Editing a nanobody against a yippee-like protein

The target is a yippee-like protein from Dinophyceae, the dinoflagellates, and the sequence used may be one domain of it.

Target sequence: MGRFFQRFYNDDEPVYCCAACGAHVAQYKDLLSTNFRGRTGNALLFNQVINVTAGPLEDSVMTTGLHTIRCLFCVVCEERVGWKYEVAFEEDQKYKEGRFILEEELLSSTVQGMN

Starting nanobody (VHH): QVQLVESGGGLVQAGGSLRLSCAASGNLRNIIETGWYRQTPGSQRELVATIFNFKIPGAGNTNYVDSVKGRFTISGDNAKNTVYLQMSSLKPEDTAVYYCNLLQITDRDGSATRYWGQGTQVTVSS

Predicted structure:
């Protein structure tokens, strides 16, 4: 791969990290919901993420209808960490567009779970 | 069923301040975002400010349209299920009906419902 650029969140804020390598991928203040599922179990919806690259567009048929997504990979270790919603075809799902899923099992964190 | 009730609108001179409140009631669950939109006659509603998921402790990301940055502040009070818009340095162009908005996830599958208040009039005189 070419050169990559790793960003860091402030030390005094709760963060989520890639479980494989510890790179910061999201901060707690950007967490929108803990009520999602991914391939590995529970998943978290975020308004913003960092230190990821997006793969090619994929169509995904979810229980909530058709979506177009991109898988997300850590820029440091290249492990898959979640996906980005590009298009949600059902109206009640469109709030997801441009937002990010990170799978909880693929993260480490200092933040207590919320529910 | 979620209901939103706005209050705090009124007539104010340019340069003045108002604080809008939006009290949410009903079956409040996984709130994604709340916010304020405004509308003048003959125009579409325009985003003013949003706050993401103020009910998760420590979470809260705010967003503002450029024309109100530095003058308006959105905040939430979890104990009262209420979101506020503090408006300062008001200008005649801020005159509009202001609508509260709430988006929440209602089912485990990620389905969401968006709710709107009835609106509160803000009038800024020169």
């Amino acid at each position: 791969m070419g050169r990559f650029f790793q960003r860091f969140y402030n030390d005094d804020e709760p963060v989520y990290c890639c479980a494989a390598c510890g790179a910061h991928v999201a901060q707690y203040k950007d967490l929108l919901s803990t009520n999602f599922r991914g391939r590995t179990g529970n998943a978290l919806l975020f308004n913003q993420v960092i230190n990821v690259t997006a793969g090619p567009l994929e169509d995904s048929v979810m229980t909530t209808g058709l979506h177009t997504i991109r898988c997300l990979f850590c820029v440091v270790c290249e492990e898959r960490v979640g996906w980005k919603y590009e298009v949600a075809f059902e109206e009640d799902q469109k709030y997801k567009e441009g937002r990010f899923i990170l799978e909880e099992e693929l993260l480490s964190s200092t933040v207590q779970g919320m529910n | 069923q979620v209901q939103l009730v706005e209050s705090g609108g009124g007539l104010v001179q340019a340069g003045g301040s108002l604080r809008l409140s939006c009290a949410a009631s009903g079956n409040l669950r996984n709130i994604i975002e709340t916010g304020w939109y405004r509308q003048t006659p003959g125009s579409q509603r325009e985003l003013v400010a949003t706050i993401f998921n103020f009910k998760i402790p420590g979470a809260g990301n705010t967003n503002y349209v450029d024309s109100v940055k530095g003058r308006f502040t959105i905040s939430g009070d979890n104990a009262k299920n209420t979101v506020y818009l503090q408006m300062s340095s008001l200008k005649p162009e801020d005159t509009a009906v202001y609508y509260c908005n709430l988006l929440q996830i209602t089912d485990r599958d990620g389905s969401a419902t968006r709710y709107w208040g009835q609106g509160t009039q803000v009038t800024v005189s020169s």

The site consists mostly of loops and short helical stretches. The nanobody's CDR2 lies against target Y28 to L32, CDR1 reaches target L32, Y95 and R99, and CDR3 spans target F36, R37, T64 and D92 to Y95. Numbering is sequential along each chain, with no antibody scheme applied.

All structures and effects on binding described here are computed predictions, not laboratory measurements. Each variant edits the nanobody and is compared with the parent sequence, the best design up to that point.

Variant 1. The edit is N53R in CDR2, where the asparagine packs against target L32 and hydrogen bonds to its backbone. The variant ranks lower, and no reliable binding pose emerges. A short amide suits a close approach to the backbone, and arginine is probably too long to take its place.

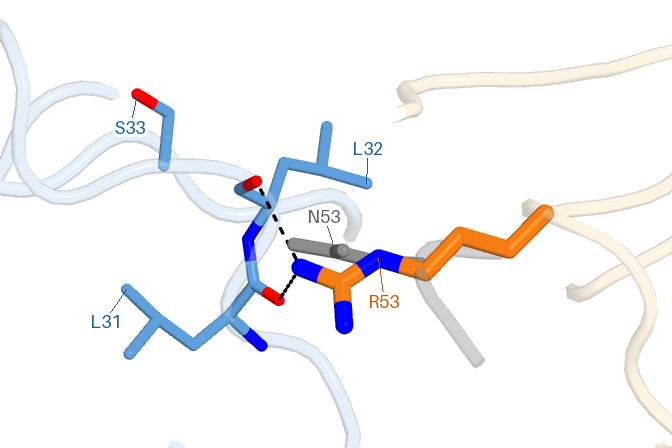
N53R near target L31, L32 and S33, with the old side chain in gray, the new one in orange and target residues in blue. Only one of the repeated predictions is pictured each time, with dashes for its possible hydrogen bonds; the text follows the consensus of the predictions, so the two can differ.

Variant 2. N53L/G58N changes the same asparagine along with a CDR2 glycine that grazes target Y28 and K29. This pair ranks below the parent sequence, with its placement uncertain. Leucine cannot form a side-chain hydrogen bond, which is a plausible cause, but G58N may also contribute.

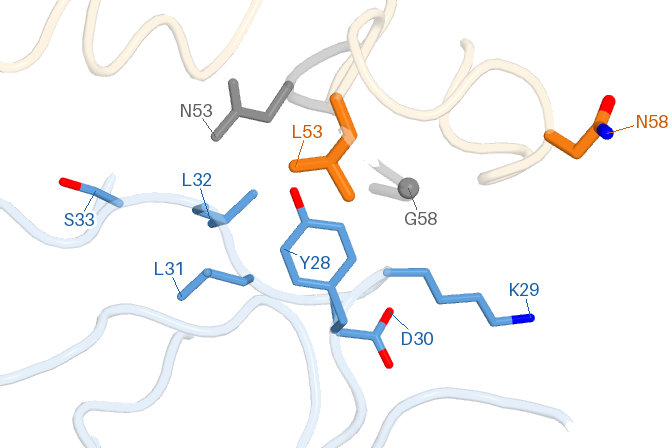
N53L/G58N beside target Y28 through S33.

Variant 3. G58E puts an acid in place of the glycine that brushes target Y28 and K29. The ranking is essentially unchanged. E58 makes no lasting contact, even with the lysine, and probably faces solvent. The parent sequence stays.

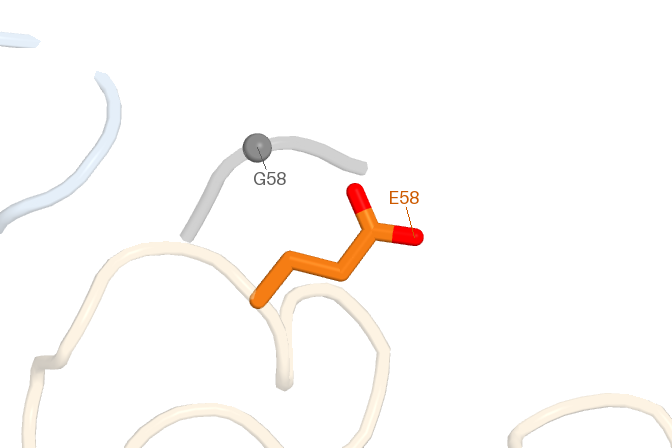
G58E, with the old binder laid onto the new pose and no target residue close enough to draw.

Variant 4. E33Y/A112H edits CDR1 and CDR3. E33 forms a salt bridge with target R99, while A112 rests on target Y95 and shares a backbone hydrogen bond with target D92. The variant ranks lower and has no dependable pose. Loss of the charge pair or crowding at 112 could each explain this.

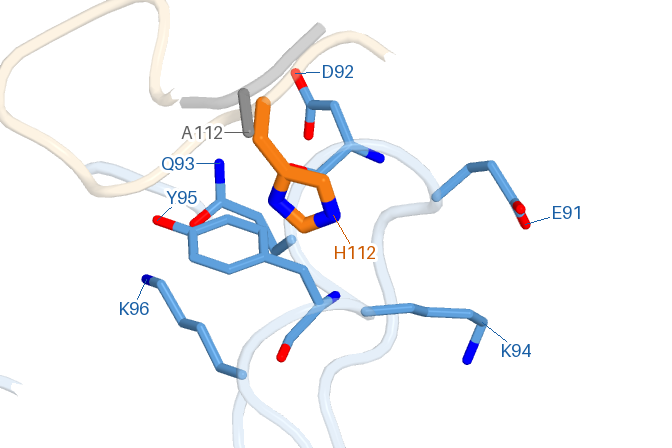
A112H near target E91 through K96, with the variant laid onto the earlier design's pose.

Variant 5. S111D replaces a CDR3 serine that hydrogen bonds to target Q93. It ranks lower, leaving the complex poorly defined. Target D92 is nearby, so repulsion between the acids is a likely reason.

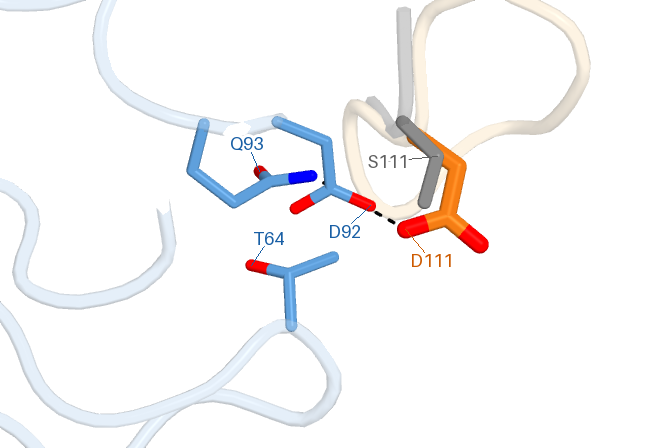
S111D with target T64, D92 and Q93.

Variant 6. A112K lengthens the alanine that sits against target Y95 and the D92 backbone. This variant ranks far lower, and no convincing pose is found. A space that suits a methyl group may be too tight for lysine, whose charge would also lie near target K94 and K96.

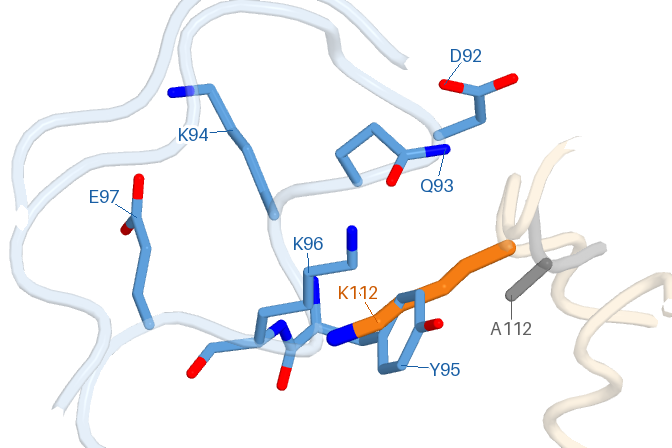
A112K near target D92 through E97, with the variant laid onto the earlier design's pose.

Variant 7. I105L/S111W alters two CDR3 residues: the isoleucine packed against target F36 and Y95, and the serine bonded to target Q93. The pair ranks level with the parent sequence and is not kept. L105 touches F36 but not Y95, and W111 lies across target T64, D92 and Q93. Position 111 evidently has room for bulk, with packing perhaps offsetting the lost hydrogen bond.

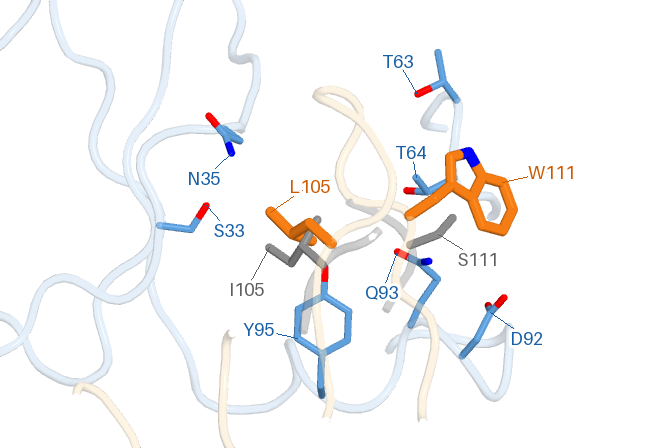
I105L/S111W among target S33, N35, T63, T64, D92, Q93 and Y95.

Variant 8. F54W/S111N combines an edit at a CDR2 phenylalanine that has no stable target contact with another at the serine bonded to target Q93. The ranking hardly moves, so neither is carried forward. W54 also stays clear of the target, while N111 keeps the hydrogen bond and rests against target D92. A neutral amide appears able to stand in for the hydroxyl.

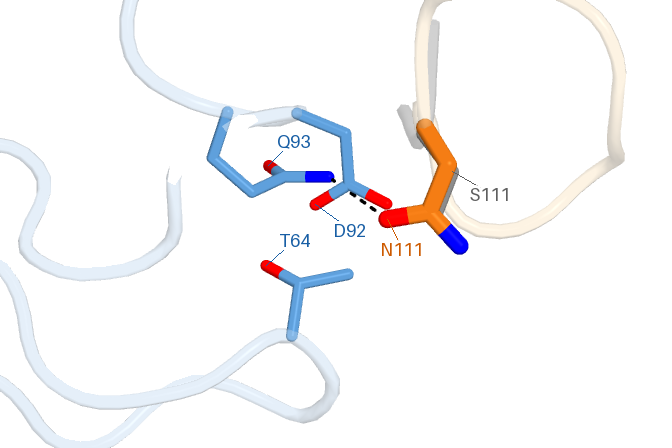
S111N with target T64, D92 and Q93.

Variant 9. I105P/A112S changes the isoleucine on target F36 and Y95 and the alanine on target Y95 and D92. The result ranks lower, without a trustworthy pose. Proline shortens the hydrophobic side chain and constrains the backbone, and serine adds polarity beside a ring. Either could be responsible.

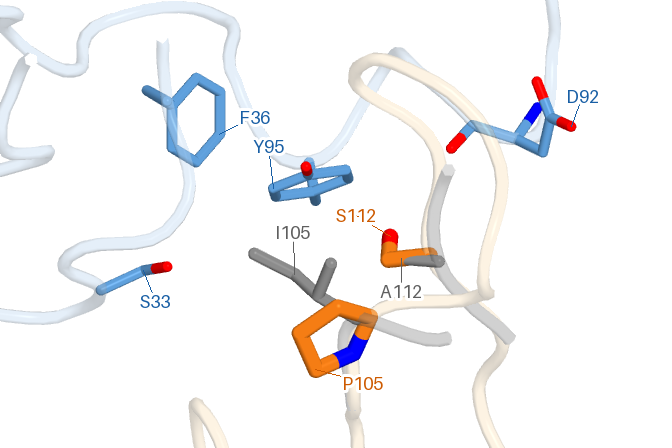
I105P/A112S near target S33, F36, D92 and Y95, with the variant laid onto the earlier design's pose.

Variant 10. I56R replaces the CDR2 isoleucine that leans on target Y28. It ranks about the same and is set aside. R56 only skims target Y28 and L31 through T34, so diffuse contact may be compensating for the lost packing.

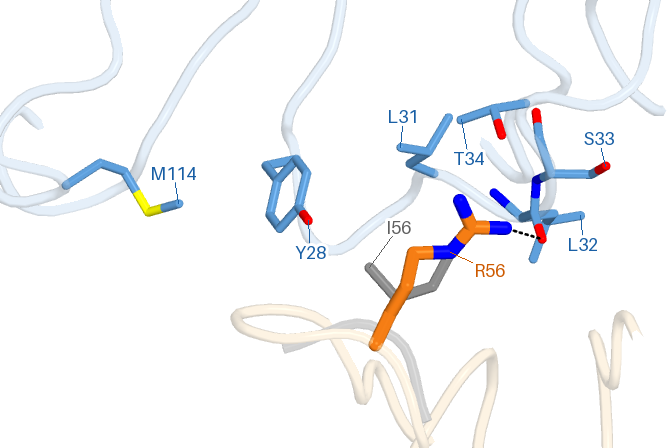
I56R near target Y28, L31 through T34, and M114.

Variant 11. G58H adds a ring at the glycine lightly touching target Y28 and K29. There is no clear change in rank, and the glycine stays. H58 packs against K29, but contact with a flexible surface lysine probably adds little.

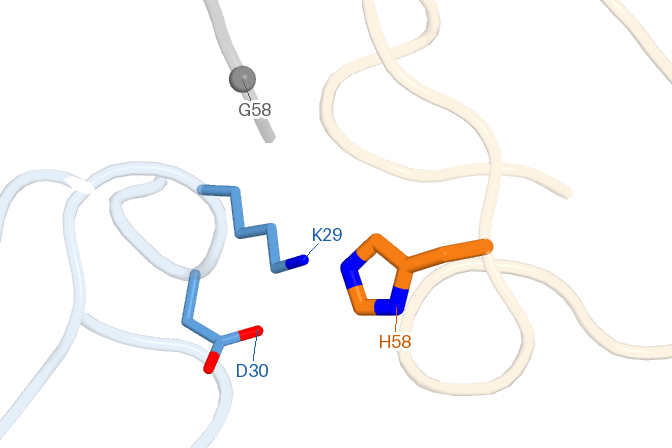
G58H beside target K29 and D30, with the old binder laid onto the new pose.

Variant 12. R108P removes a CDR3 positive charge that sits close to target R37. The variant ranks alongside the parent sequence and is not adopted. P108 makes only glancing contact with target N35. Any relief of charge repulsion seems small or is offset by the proline.

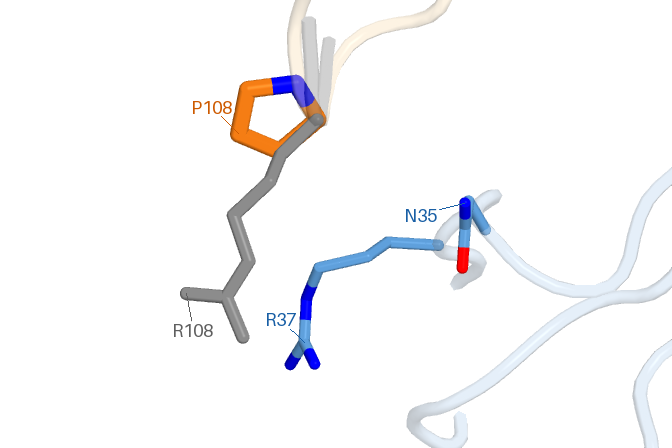
R108P with target N35 and R37.

Variant 13. I105L is made alone, at the isoleucine packed against target F36 and Y95. It ranks higher and becomes the parent sequence. L105 touches the same rings, so the contacts do not explain the gain. Leucine branches farther from the backbone and may fit them better, a benefit that S111W may have masked in variant 7.

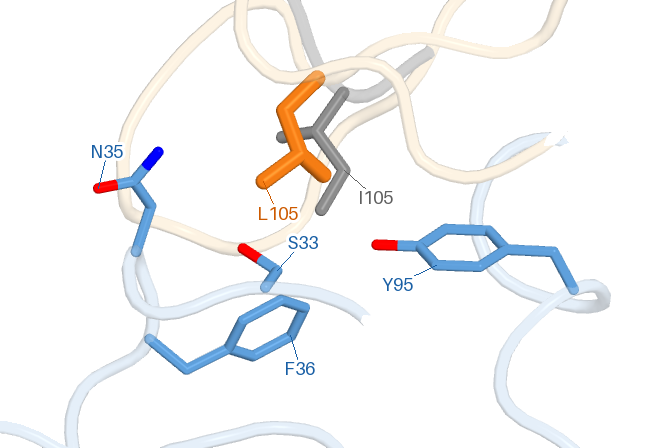
I105L among target S33, N35, F36 and Y95.

Variant 14. S111N, now on the I105L background, replaces the serine bonded to target Q93. The variant ranks far higher and is carried forward. N111 keeps that bond, and the new contacts appear elsewhere: binder R108 packs on target F36, hydrogen bonds to its backbone, and pairs backbone to backbone with target R37. Asparagine may favor a CDR3 shape that brings R108 into place. The same edit gave no gain in variant 8, so it may need L105 or have been offset by F54W.

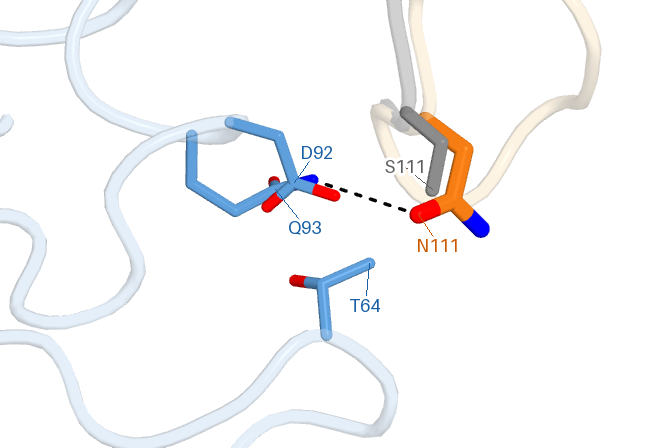
S111N next to target T64, D92 and Q93.

Variant 15. I56R/T106I changes the isoleucine on target Y28 and a CDR3 threonine with no persistent target contact. Together they rank higher, and both join the parent sequence. R56 packs on Y28, while I106 remains off the interface. Binder F52 gains contact with target L31, and binder N53 with target Y28, suggesting that CDR2 settles more closely. I56R alone was neutral on an earlier background, so the credit cannot be assigned.

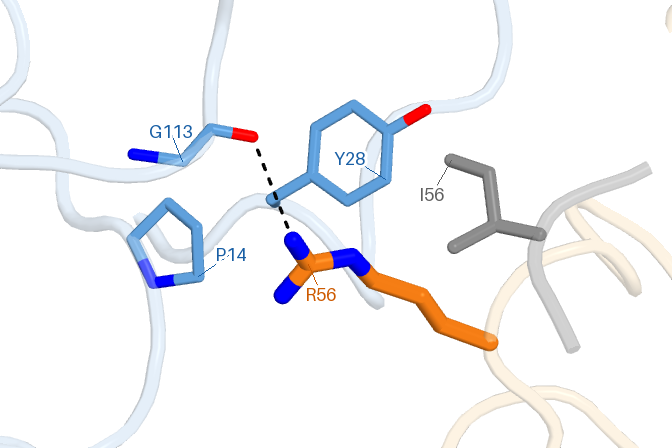
I56R near target P14, Y28 and G113.

Variant 16. D109T replaces a CDR3 aspartate that, in the current parent sequence, forms a salt bridge with target R37. It ranks far lower and is dropped. T109 only brushes target T63, T64 and K96, and binder R108 loses its packing and backbone hydrogen bonds at target F36 and R37. The salt bridge likely anchors this part of the loop and helps offset the repulsion between the arginines.

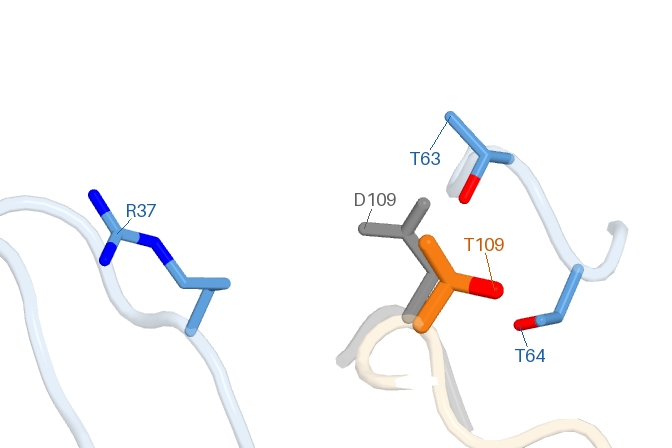
D109T with target R37, T63 and T64.

The best design overall is variant 15, carrying I56R/I105L/T106I/S111N. It ranks far higher than the starting nanobody, and its interface is predicted with confidence.

Final sequence: QVQLVESGGGLVQAGGSLRLSCAASGNLRNIIETGWYRQTPGSQRELVATIFNFKRPGAGNTNYVDSVKGRFTISGDNAKNTVYLQMSSLKPEDTAVYYCNLLQLIDRDGNATRYWGQGTQVTVSS

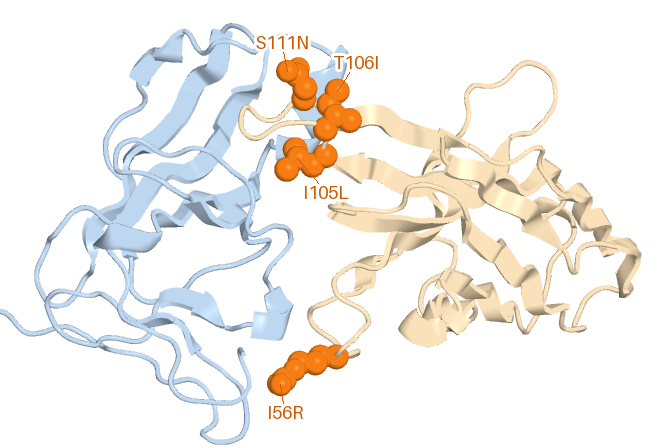
The final complex, with the target in pale blue, the binder in pale orange and side chains that differ from the start as orange spheres.

For this target, the predictions favor hydrophobic packing flanked by well-placed polar groups. Binder I32, L103 and A112 cover target Y95, and leucine at 105 sits against target N35 and F36. In CDR2, binder F52 packs around target L31 and L32, R56 lies on target Y28, and the short amide of N53 bonds to the backbone of target Y28 and L31.

The target's arginines are paired with acids: binder D109 with R37, and binder E33 with R99, although E33 is never edited alone. Binder R108 lies along target N35 to R37 and hydrogen bonds to target N42, while the backbone of binder G110 bonds to target Q93 and Y95. Neutral asparagine is favored at binder position 111 alongside L105. It has no steady contact of its own in the final model, which fits a role in shaping the loop.

The predictions argue against losing the acid at binder position 109, adding one at 111, placing a long, positively charged side chain at 112, or replacing N53. Proline at 105 is suspect but is tested only in a pair, and binder positions 54 and 58 show no benefit from the larger side chains tried.